How can a nanobody hold on to a surface where hydrophobic side chains lie scattered among acids, amides and exposed backbone? Covering the hydrophobic parts is favorable, but each polar group that loses its water needs a new partner. That is the problem posed by a patch of helix, strand and loop on our target, a bacterial DUF1330 domain-containing protein. Every structure and every change in binding that follows comes from a computational model, and none has been measured.

The target sequence: MTAYLIVNYDVDNPELYGEYQQGAGPALKIGTDCKLLVLDGDSTQVEGEGAGKQTVVLEFESMEKAKEIYESGEYQAVVGKRHDATSKHFAVLVNGFG

The starting nanobody: QVQLQESGGGLVQPGGSLRLSCAASGFTLSRNFLYWVRQAPEKGLEWVSTIMGPRGNKYYKDSVKGRFTVSRDNAKNTLYLQMNSLKPEDAAQYYCATIGYEEGAKAYRGQGTQVTVSS

Structure prediction before any mutation:
């Protein structure tokens, strides 16, 4: 059913990160095909090590839709900018209850 | 529909200050990625500053850090760029830009406001 993309990282290169953002919103179809639930640049690490300060959570109607959009040519054309602009990053797709 | 209108540009001497405004309609600024970019004659667009997220996290190009401040007034739905200690290399057409999410993700940019720095 509902799926979520959860991404966490530090922003090392704000200029390049900004270029990523300008392309990523349309490529991820935020506002039509997913919802931006969390954009928090001051995340608190409460246990473990290695969490970045920036957390993004997107909600999709299904895991299939989430994978389709993540793997889309439009998003893959810009995702490298995020990888180059950030560190400590991880990205997971997770199932929700609904 | 999403609209952006910049204002506050003008002619200033080196070392002077200007405050640019970007009035937004058709969306809520606190949930959008908001950028200032600029373009000098015969040059491409250059990123200047970003403010994003509900906490208003702020990012700046290295050459403007300490001189420029981006801010947002959510009640007025307006983005600002306070520019202090202006240099000739800051002269450009300044644009605010965003991604609107109300009817799908769409990039928007205003028509710009001119900043001129000369003695």
């Amino acid at each position: 059913m509902t799926a979520y993309l959860i991404v966490n990282y530090d922003v090392d290169n704000p200029e390049l990160y900004g270029e990523y953002q300008q392309g990523a919103g349309p490529a991820l179809k935020i506002g039509t095909d997913c919802k931006l639930l969390v954009l928090d640049g001051d995340s608190t690490q409460v246990e473990g090590e290695g969490a970045g300060k920036q957390t993004v959570v997107l909600e999709f109607e299904s895991m299939e839709k989430a994978k389709e959009i993540y793997e889309s040519g439009e998003y893959q054309a810009v995702v490298g900018k995020r990888h180059d602009a950030t560190s400590k990053h991880f990205a997971v797709l997770v199932n929700g209850f609904g | 529909q999403v609209q952006l209108q910049e204002s506050g540009g003008g002619l200033v001497q080196p070392g002077g200050s200007l405050r640019l405004s970007c009035a937004a309609s058709g969306f809520t600024l606190s949930r959008n990625f908001l950028y200032w970019v600029r373009q000098a004659p015969e040059k491409g667009l250059e990123w200047v500053s970003t403010i994003m997220g509900p906490r208003g996290n702020k990012y700046y190009k290295d050459s403007v850090k300490g001189r420029f401040t981006v801010s947002r007034d959510n009640a007025k739905n307006t983005l600002y760029l306070q520019m202090n200690s202006l240099k000739p290399e800051d002269a450009a057409q300044y644009y605010c830009a965003t991604i609107g999410y109300e009817e799908g993700a769409k990039a928007y940019r205003g028509q710009g406001t001119q900043v001129t720095v000369s003695s």

Substitutions always refer to the binder, and each mutant is made from, and compared with, the best design so far.

What happens to binding if we go with R31Y in CDR1, R55K in CDR2, and Y101F and G104S in CDR3?

Prediction: Binding gets weaker. Neither the starting design nor this mutant can be placed reliably on the target, so no contact explains the difference. We keep the starting design.

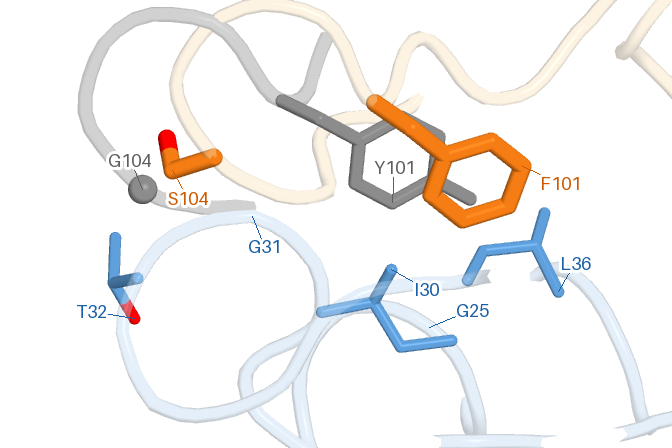
Y101F and G104S near target Gly25, Ile30, Gly31, Thr32 and Leu36, with old side chains in gray, new ones in orange and target residues in blue. The close-ups each come from a single predicted structure, whose polar contacts are dashed; only those that persist from model to model count as bonds in the text.

Do E103S and A105V, both in CDR3, leave binding intact?

Prediction: No, they impair it. The loop gives up a negative charge and gains a branched side chain, but its position on the target remains too uncertain to suggest a cause.

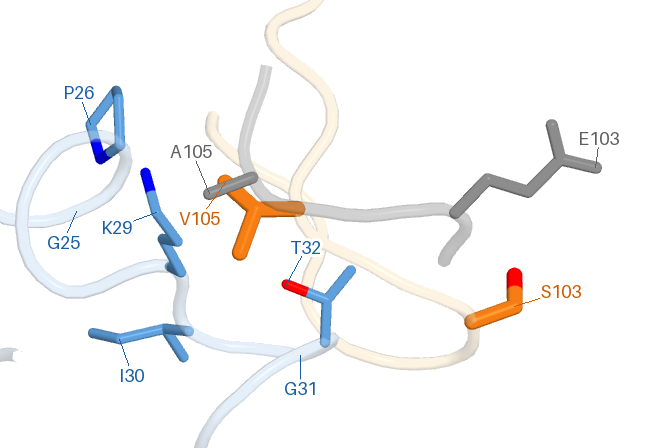
A105V and E103S beside target Gly25, Pro26 and Lys29 through Thr32.

Do T50N, G53P and Y59R in CDR2, with Y101Q in CDR3, strengthen binding?

Prediction: No, binding gets weaker. Two aromatic rings disappear and a flexible glycine becomes proline, again without a trustworthy complex to interpret. The starting design stays.

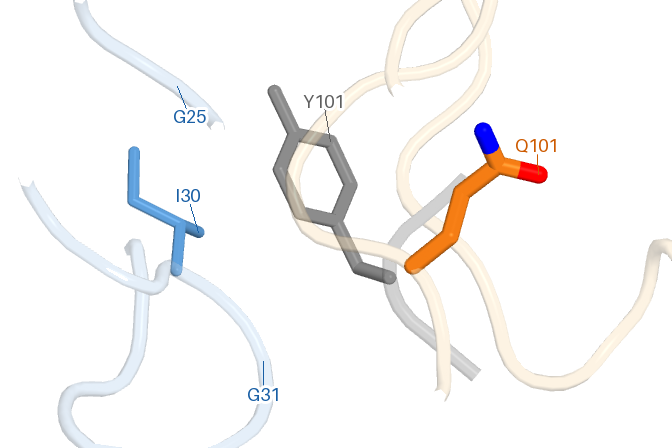
Y101Q with target Gly25, Ile30 and Gly31.

How would F33I and Y35R, both in CDR1, change the binder's engagement with the target?

Prediction: They strengthen it greatly. A well-defined complex now emerges. Binder Ile33 rests against target Gln21 and Leu39, while binder Arg35 lies along target Gly18 and hydrogen bonds to its backbone and to Gln21. A compact hydrophobe beside a long hydrogen-bond donor plausibly suits this mixed surface better than two rings, though this mutant cannot divide the credit. Both substitutions are carried forward.

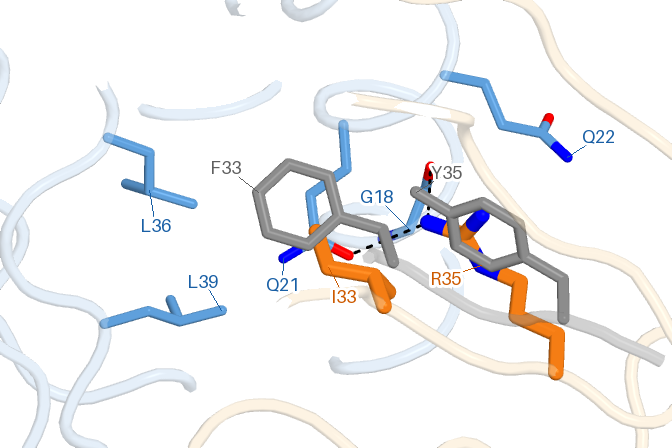
F33I and Y35R facing target Gly18, Gln21, Gln22, Leu36 and Leu39.

What happens to binding with R35T alone?

Prediction: It gets much weaker. The binder no longer settles into a reliable position. Threonine can hydrogen bond, but is probably too short to reach target Gly18 and Gln21 as arginine does. We keep Arg35.

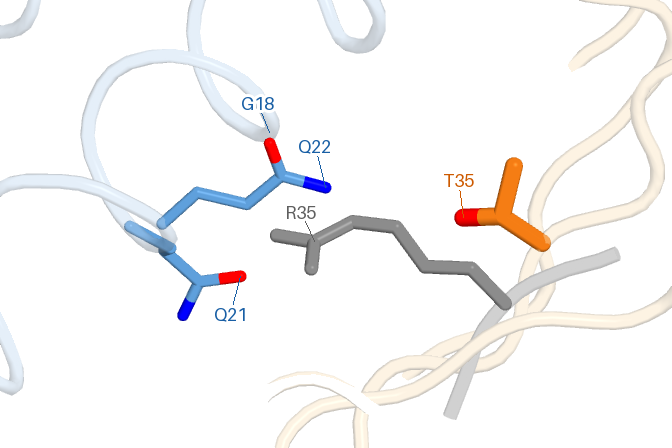
R35T opposite target Gly18, Gln21 and Gln22.

Do I33F and G104I leave binding intact?

Prediction: No, they impair it severely. Beforehand, binder Ile33 meets target Gln21 and Leu39, and binder Gly104 just grazes target Ile30 and Thr32; afterward, the whole arrangement is uncertain. The restored ring may fit poorly, or isoleucine may restrict a loop that relies on glycine's flexibility. Evidently, keeping Arg35 is not enough.

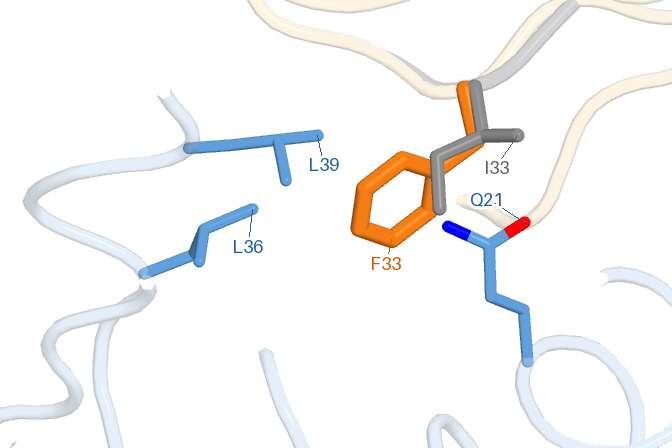
I33F among target Gln21, Leu36 and Leu39.

Do R35G and Y101L strengthen binding to the target?

Prediction: No, binding gets far weaker. Binder Leu101 preserves tyrosine's contacts with target Ile30 and Leu36, and binder Tyr59 even picks up target Val11. Glycine, however, forfeits arginine's hydrogen bonds to target Gly18 and Gln21. Given R35T, that loss is the likelier cause.

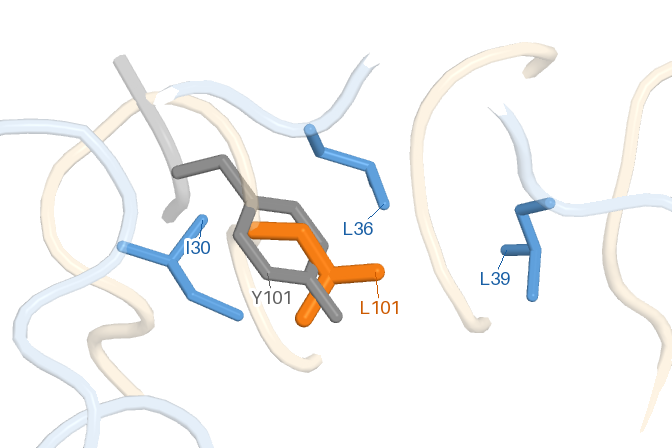
Y101L next to target Ile30, Leu36 and Leu39.

How would P54L, in CDR2, change engagement?

Prediction: It weakens engagement sharply. Proline and leucine alike only brush target Leu39, and the losses appear elsewhere: binder Met52 leaves target Leu39, binder Arg55 stops leaning on target Asp40, and framework Lys61 loses its salt bridge to target Glu15. Proline restricts the backbone, so it may hold CDR2 in a shape that positions other residues.

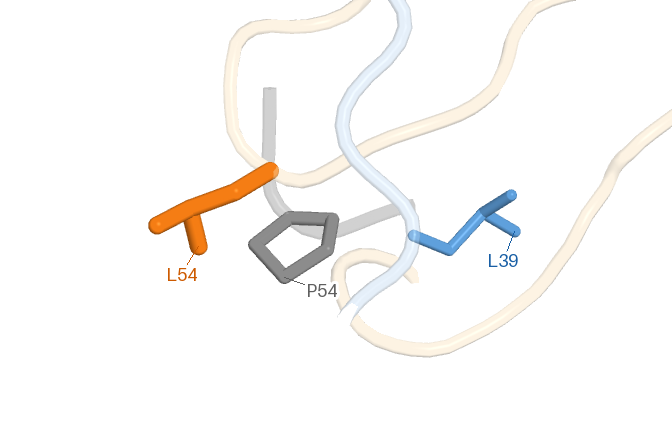
P54L beside target Leu39.

What happens to binding if we combine R35H, M52Y, P54V and N57S?

Prediction: It gets much weaker. In the best design so far, binder Met52 lies against target Tyr17 and Leu39, and binder Asn57 hydrogen bonds to the backbone of target Gly41. The mutant has no dependable placement. Since it also replaces the sensitive Arg35 and Pro54, we cannot judge the other substitutions individually.

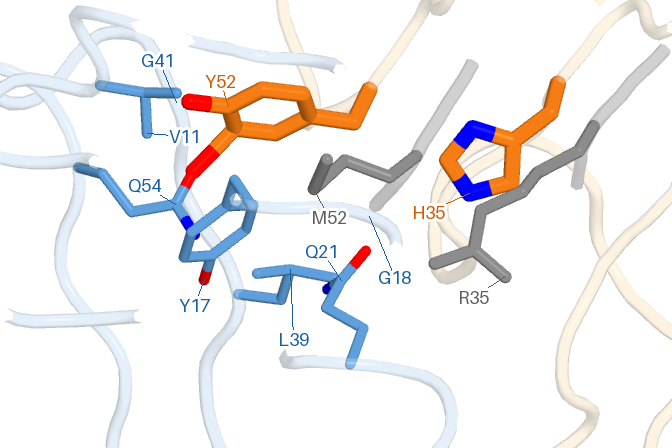
M52Y and R35H near target Tyr17, Gly18, Gln21, Leu39 and Gln54.

Do M52F, Y59F, Y101A and A105V leave binding intact?

Prediction: No, they impair it greatly. Each original residue touches the target: Met52 at Tyr17 and Leu39, Tyr59 at Pro14, Tyr101 at Ile30 and Leu36, and Ala105 at Pro26. The mutant complex is too uncertain to show what survives. Removing the ring of binder Tyr101 is a plausible cost, but it is not isolated.

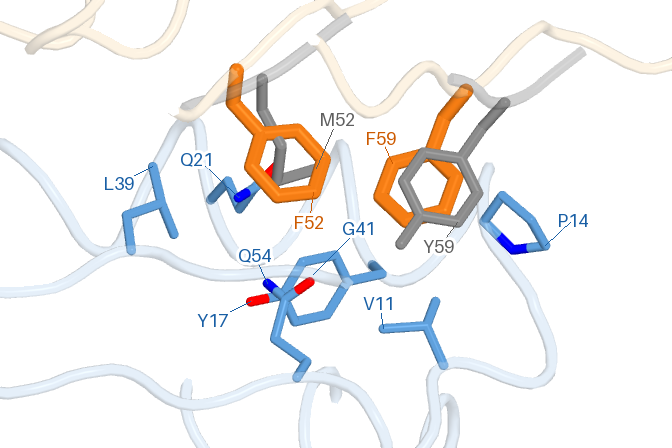
M52F and Y59F with target Val11, Pro14, Tyr17 and Leu39.

Do Y101N and A105D strengthen binding?

Prediction: No, binding gets far weaker. Binder Asn101 merely skims target Ile30 and Gly31, where tyrosine covers Ile30 and Leu36. Binder Asp105 loses alanine's contact with target Pro26, and binder Met52 slips off target Tyr17. The likely trouble is that short polar or charged groups gain little by leaving water for these hydrophobic surfaces.

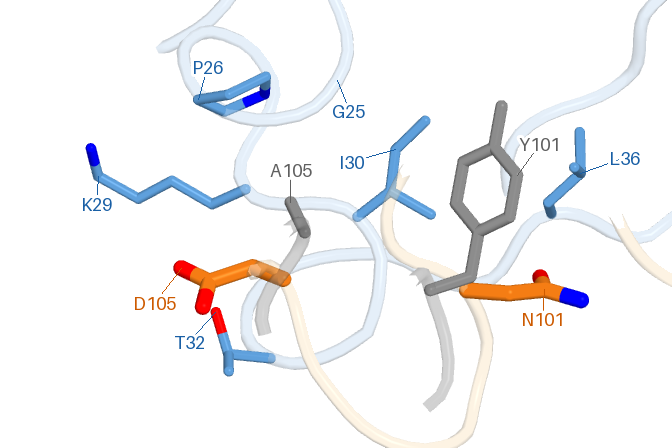
Y101N and A105D near target Gly25, Pro26, Ile30 and Leu36.

How would R31Y, R35N, M52Q and A105I change engagement?

Prediction: They weaken it greatly. Binder Arg31 has only a glancing contact with target Leu36, but Arg35, Met52 and Ala105 all belong to the binder's contact surface. With no credible placement for the mutant, the cause stays open, although the result agrees with the other replacements of Arg35.

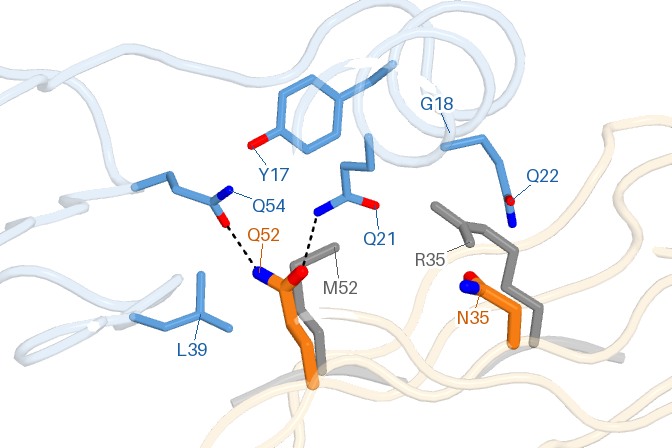
M52Q and R35N facing target Tyr17, Gly18, Gln21, Gln22 and Leu39.

What happens to binding if we go with N57T, in CDR2?

Prediction: It improves. Threonine stays against target Gly41 but trades asparagine's hydrogen bond to that backbone for one to target Asp42. Binder Tyr59 gains target Val11, while binder Met52 loses target Tyr17. A hydroxyl on a short, branched side chain may fit this acidic loop better. Thr57 joins Ile33 and Arg35 in the best design so far.

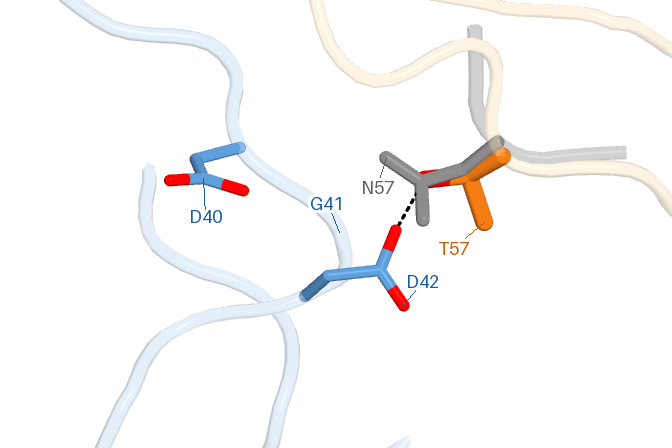
N57T beside target Asp40, Gly41 and Asp42.

Do L29I and N32L in CDR1, M52Y in CDR2 and A107E in CDR3 leave binding intact?

Prediction: Yes, and they improve it. Binder Tyr52 keeps methionine's contact with target Leu39 and also meets and hydrogen bonds to target Gln54, as suits a ring with a polar tip. Binder Glu107 hydrogen bonds to target Gln22, where alanine makes no lasting contact. Binder positions 29 and 32 have no steady partner before or after.

Elsewhere, binder Arg35 settles against target Gln22, binder Pro54 meets target Asp40, and binder Gly104 forms a backbone hydrogen bond with target Gly31. Binder Arg55 and Tyr101 lose their close packing with target Asp40 and Gln21, respectively. Tyr52 and Glu107 seem the likeliest contributors, but neither is tested alone. All four substitutions are carried forward.

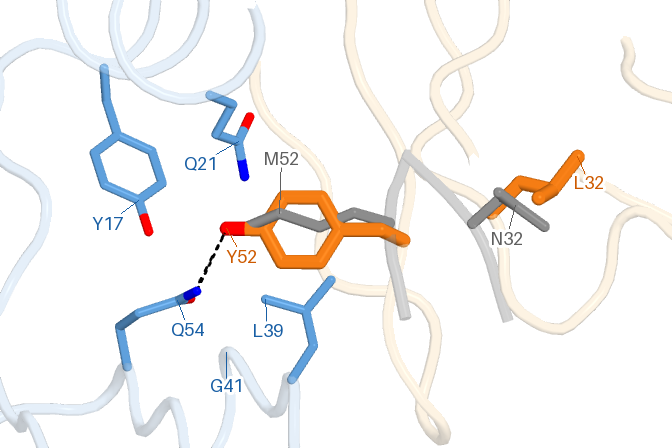
M52Y and N32L with target Tyr17, Gln21, Leu39, Gly41 and Gln54.

Do R55H and Y101F strengthen binding?

Prediction: No, binding gets weaker. Binder Arg55 forms a salt bridge with target Asp40 and a hydrogen bond to the backbone of target Asp42; the shorter, usually neutral histidine scarcely reaches either. Binder Phe101 still covers target Ile30 and Leu36 and pairs its backbone with target Gly31, but lacks tyrosine's hydrogen bond to the backbone of target Gln21. Binder Gly104 and Ala105 also lose their backbone bonds to the target, although binder Arg35 gains a hydrogen bond to target Gln22. Either substitution could be responsible, and we keep neither.

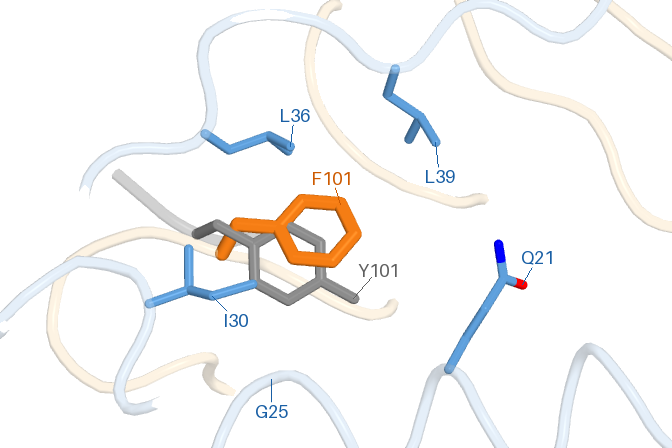
Y101F among target Gln21, Gly25, Ile30, Leu36 and Leu39.

How would A105G change engagement?

Prediction: It weakens engagement. Binder Ala105 nestles against target Gly25 and Pro26 and pairs its backbone with target Ile30. Glycine makes only faint contact and loses that bond, and the one between binder Gly104 and target Gly31 goes too. The methyl group probably both fills space and steadies the loop, so Ala105 stays.

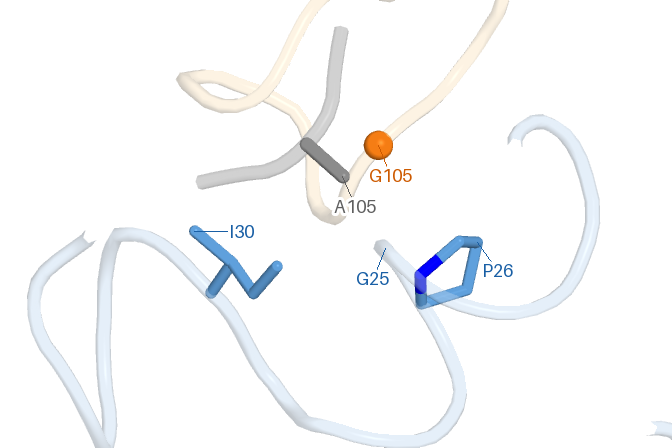
A105G beside target Gly25, Pro26 and Ile30.

The best design overall carries L29I, N32L, F33I, Y35R, M52Y, N57T and A107E. It is predicted to bind far better than the start, with a confidently modelled interface.

Its sequence: QVQLQESGGGLVQPGGSLRLSCAASGFTISRLILRWVRQAPEKGLEWVSTIYGPRGTKYYKDSVKGRFTVSRDNAKNTLYLQMNSLKPEDAAQYYCATIGYEEGAKEYRGQGTQVTVSS

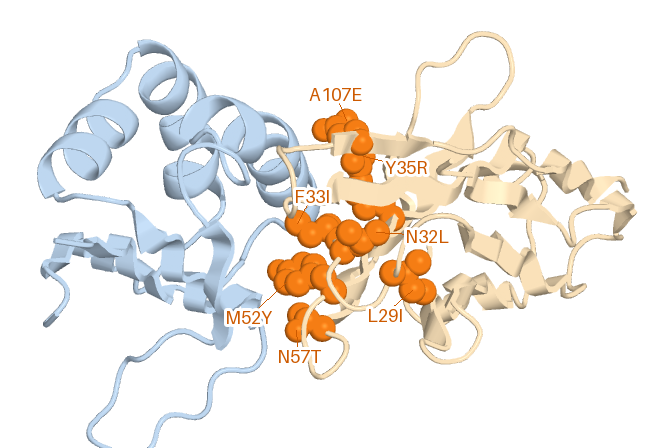
The whole final complex, with the target in pale blue, the binder in pale orange and side chains that differ from the start as orange spheres.

So what does this target want from a binder? Along the target helix bearing Gln21 and Gln22, the predictions favor long polar side chains, most clearly binder Arg35 and possibly Glu107, with binder Ile33 and Ile99 alongside. They favor tyrosine where hydrophobic and polar groups meet: binder Tyr52 at target Leu39 and Gln54, and binder Tyr101 across target Ile30, Leu36 and the Gln21 backbone, though both preferences rest on combined substitutions. At the target's acidic Asp40 to Asp42 loop, they favor the charge of binder Arg55, the hydroxyl of Thr57 and the rigidity of Pro54. Small binder residues, Gly104 and Ala105, pair backbones with target Gly31 and Ile30, while binder Trp47, Tyr59 and Lys61 cover the region of target Pro14 and Glu15.

The predictions disfavor shortening binder Arg35, exchanging Pro54 for leucine, stripping the methyl from Ala105, and placing short polar or charged groups at binder positions 101 and 105 together.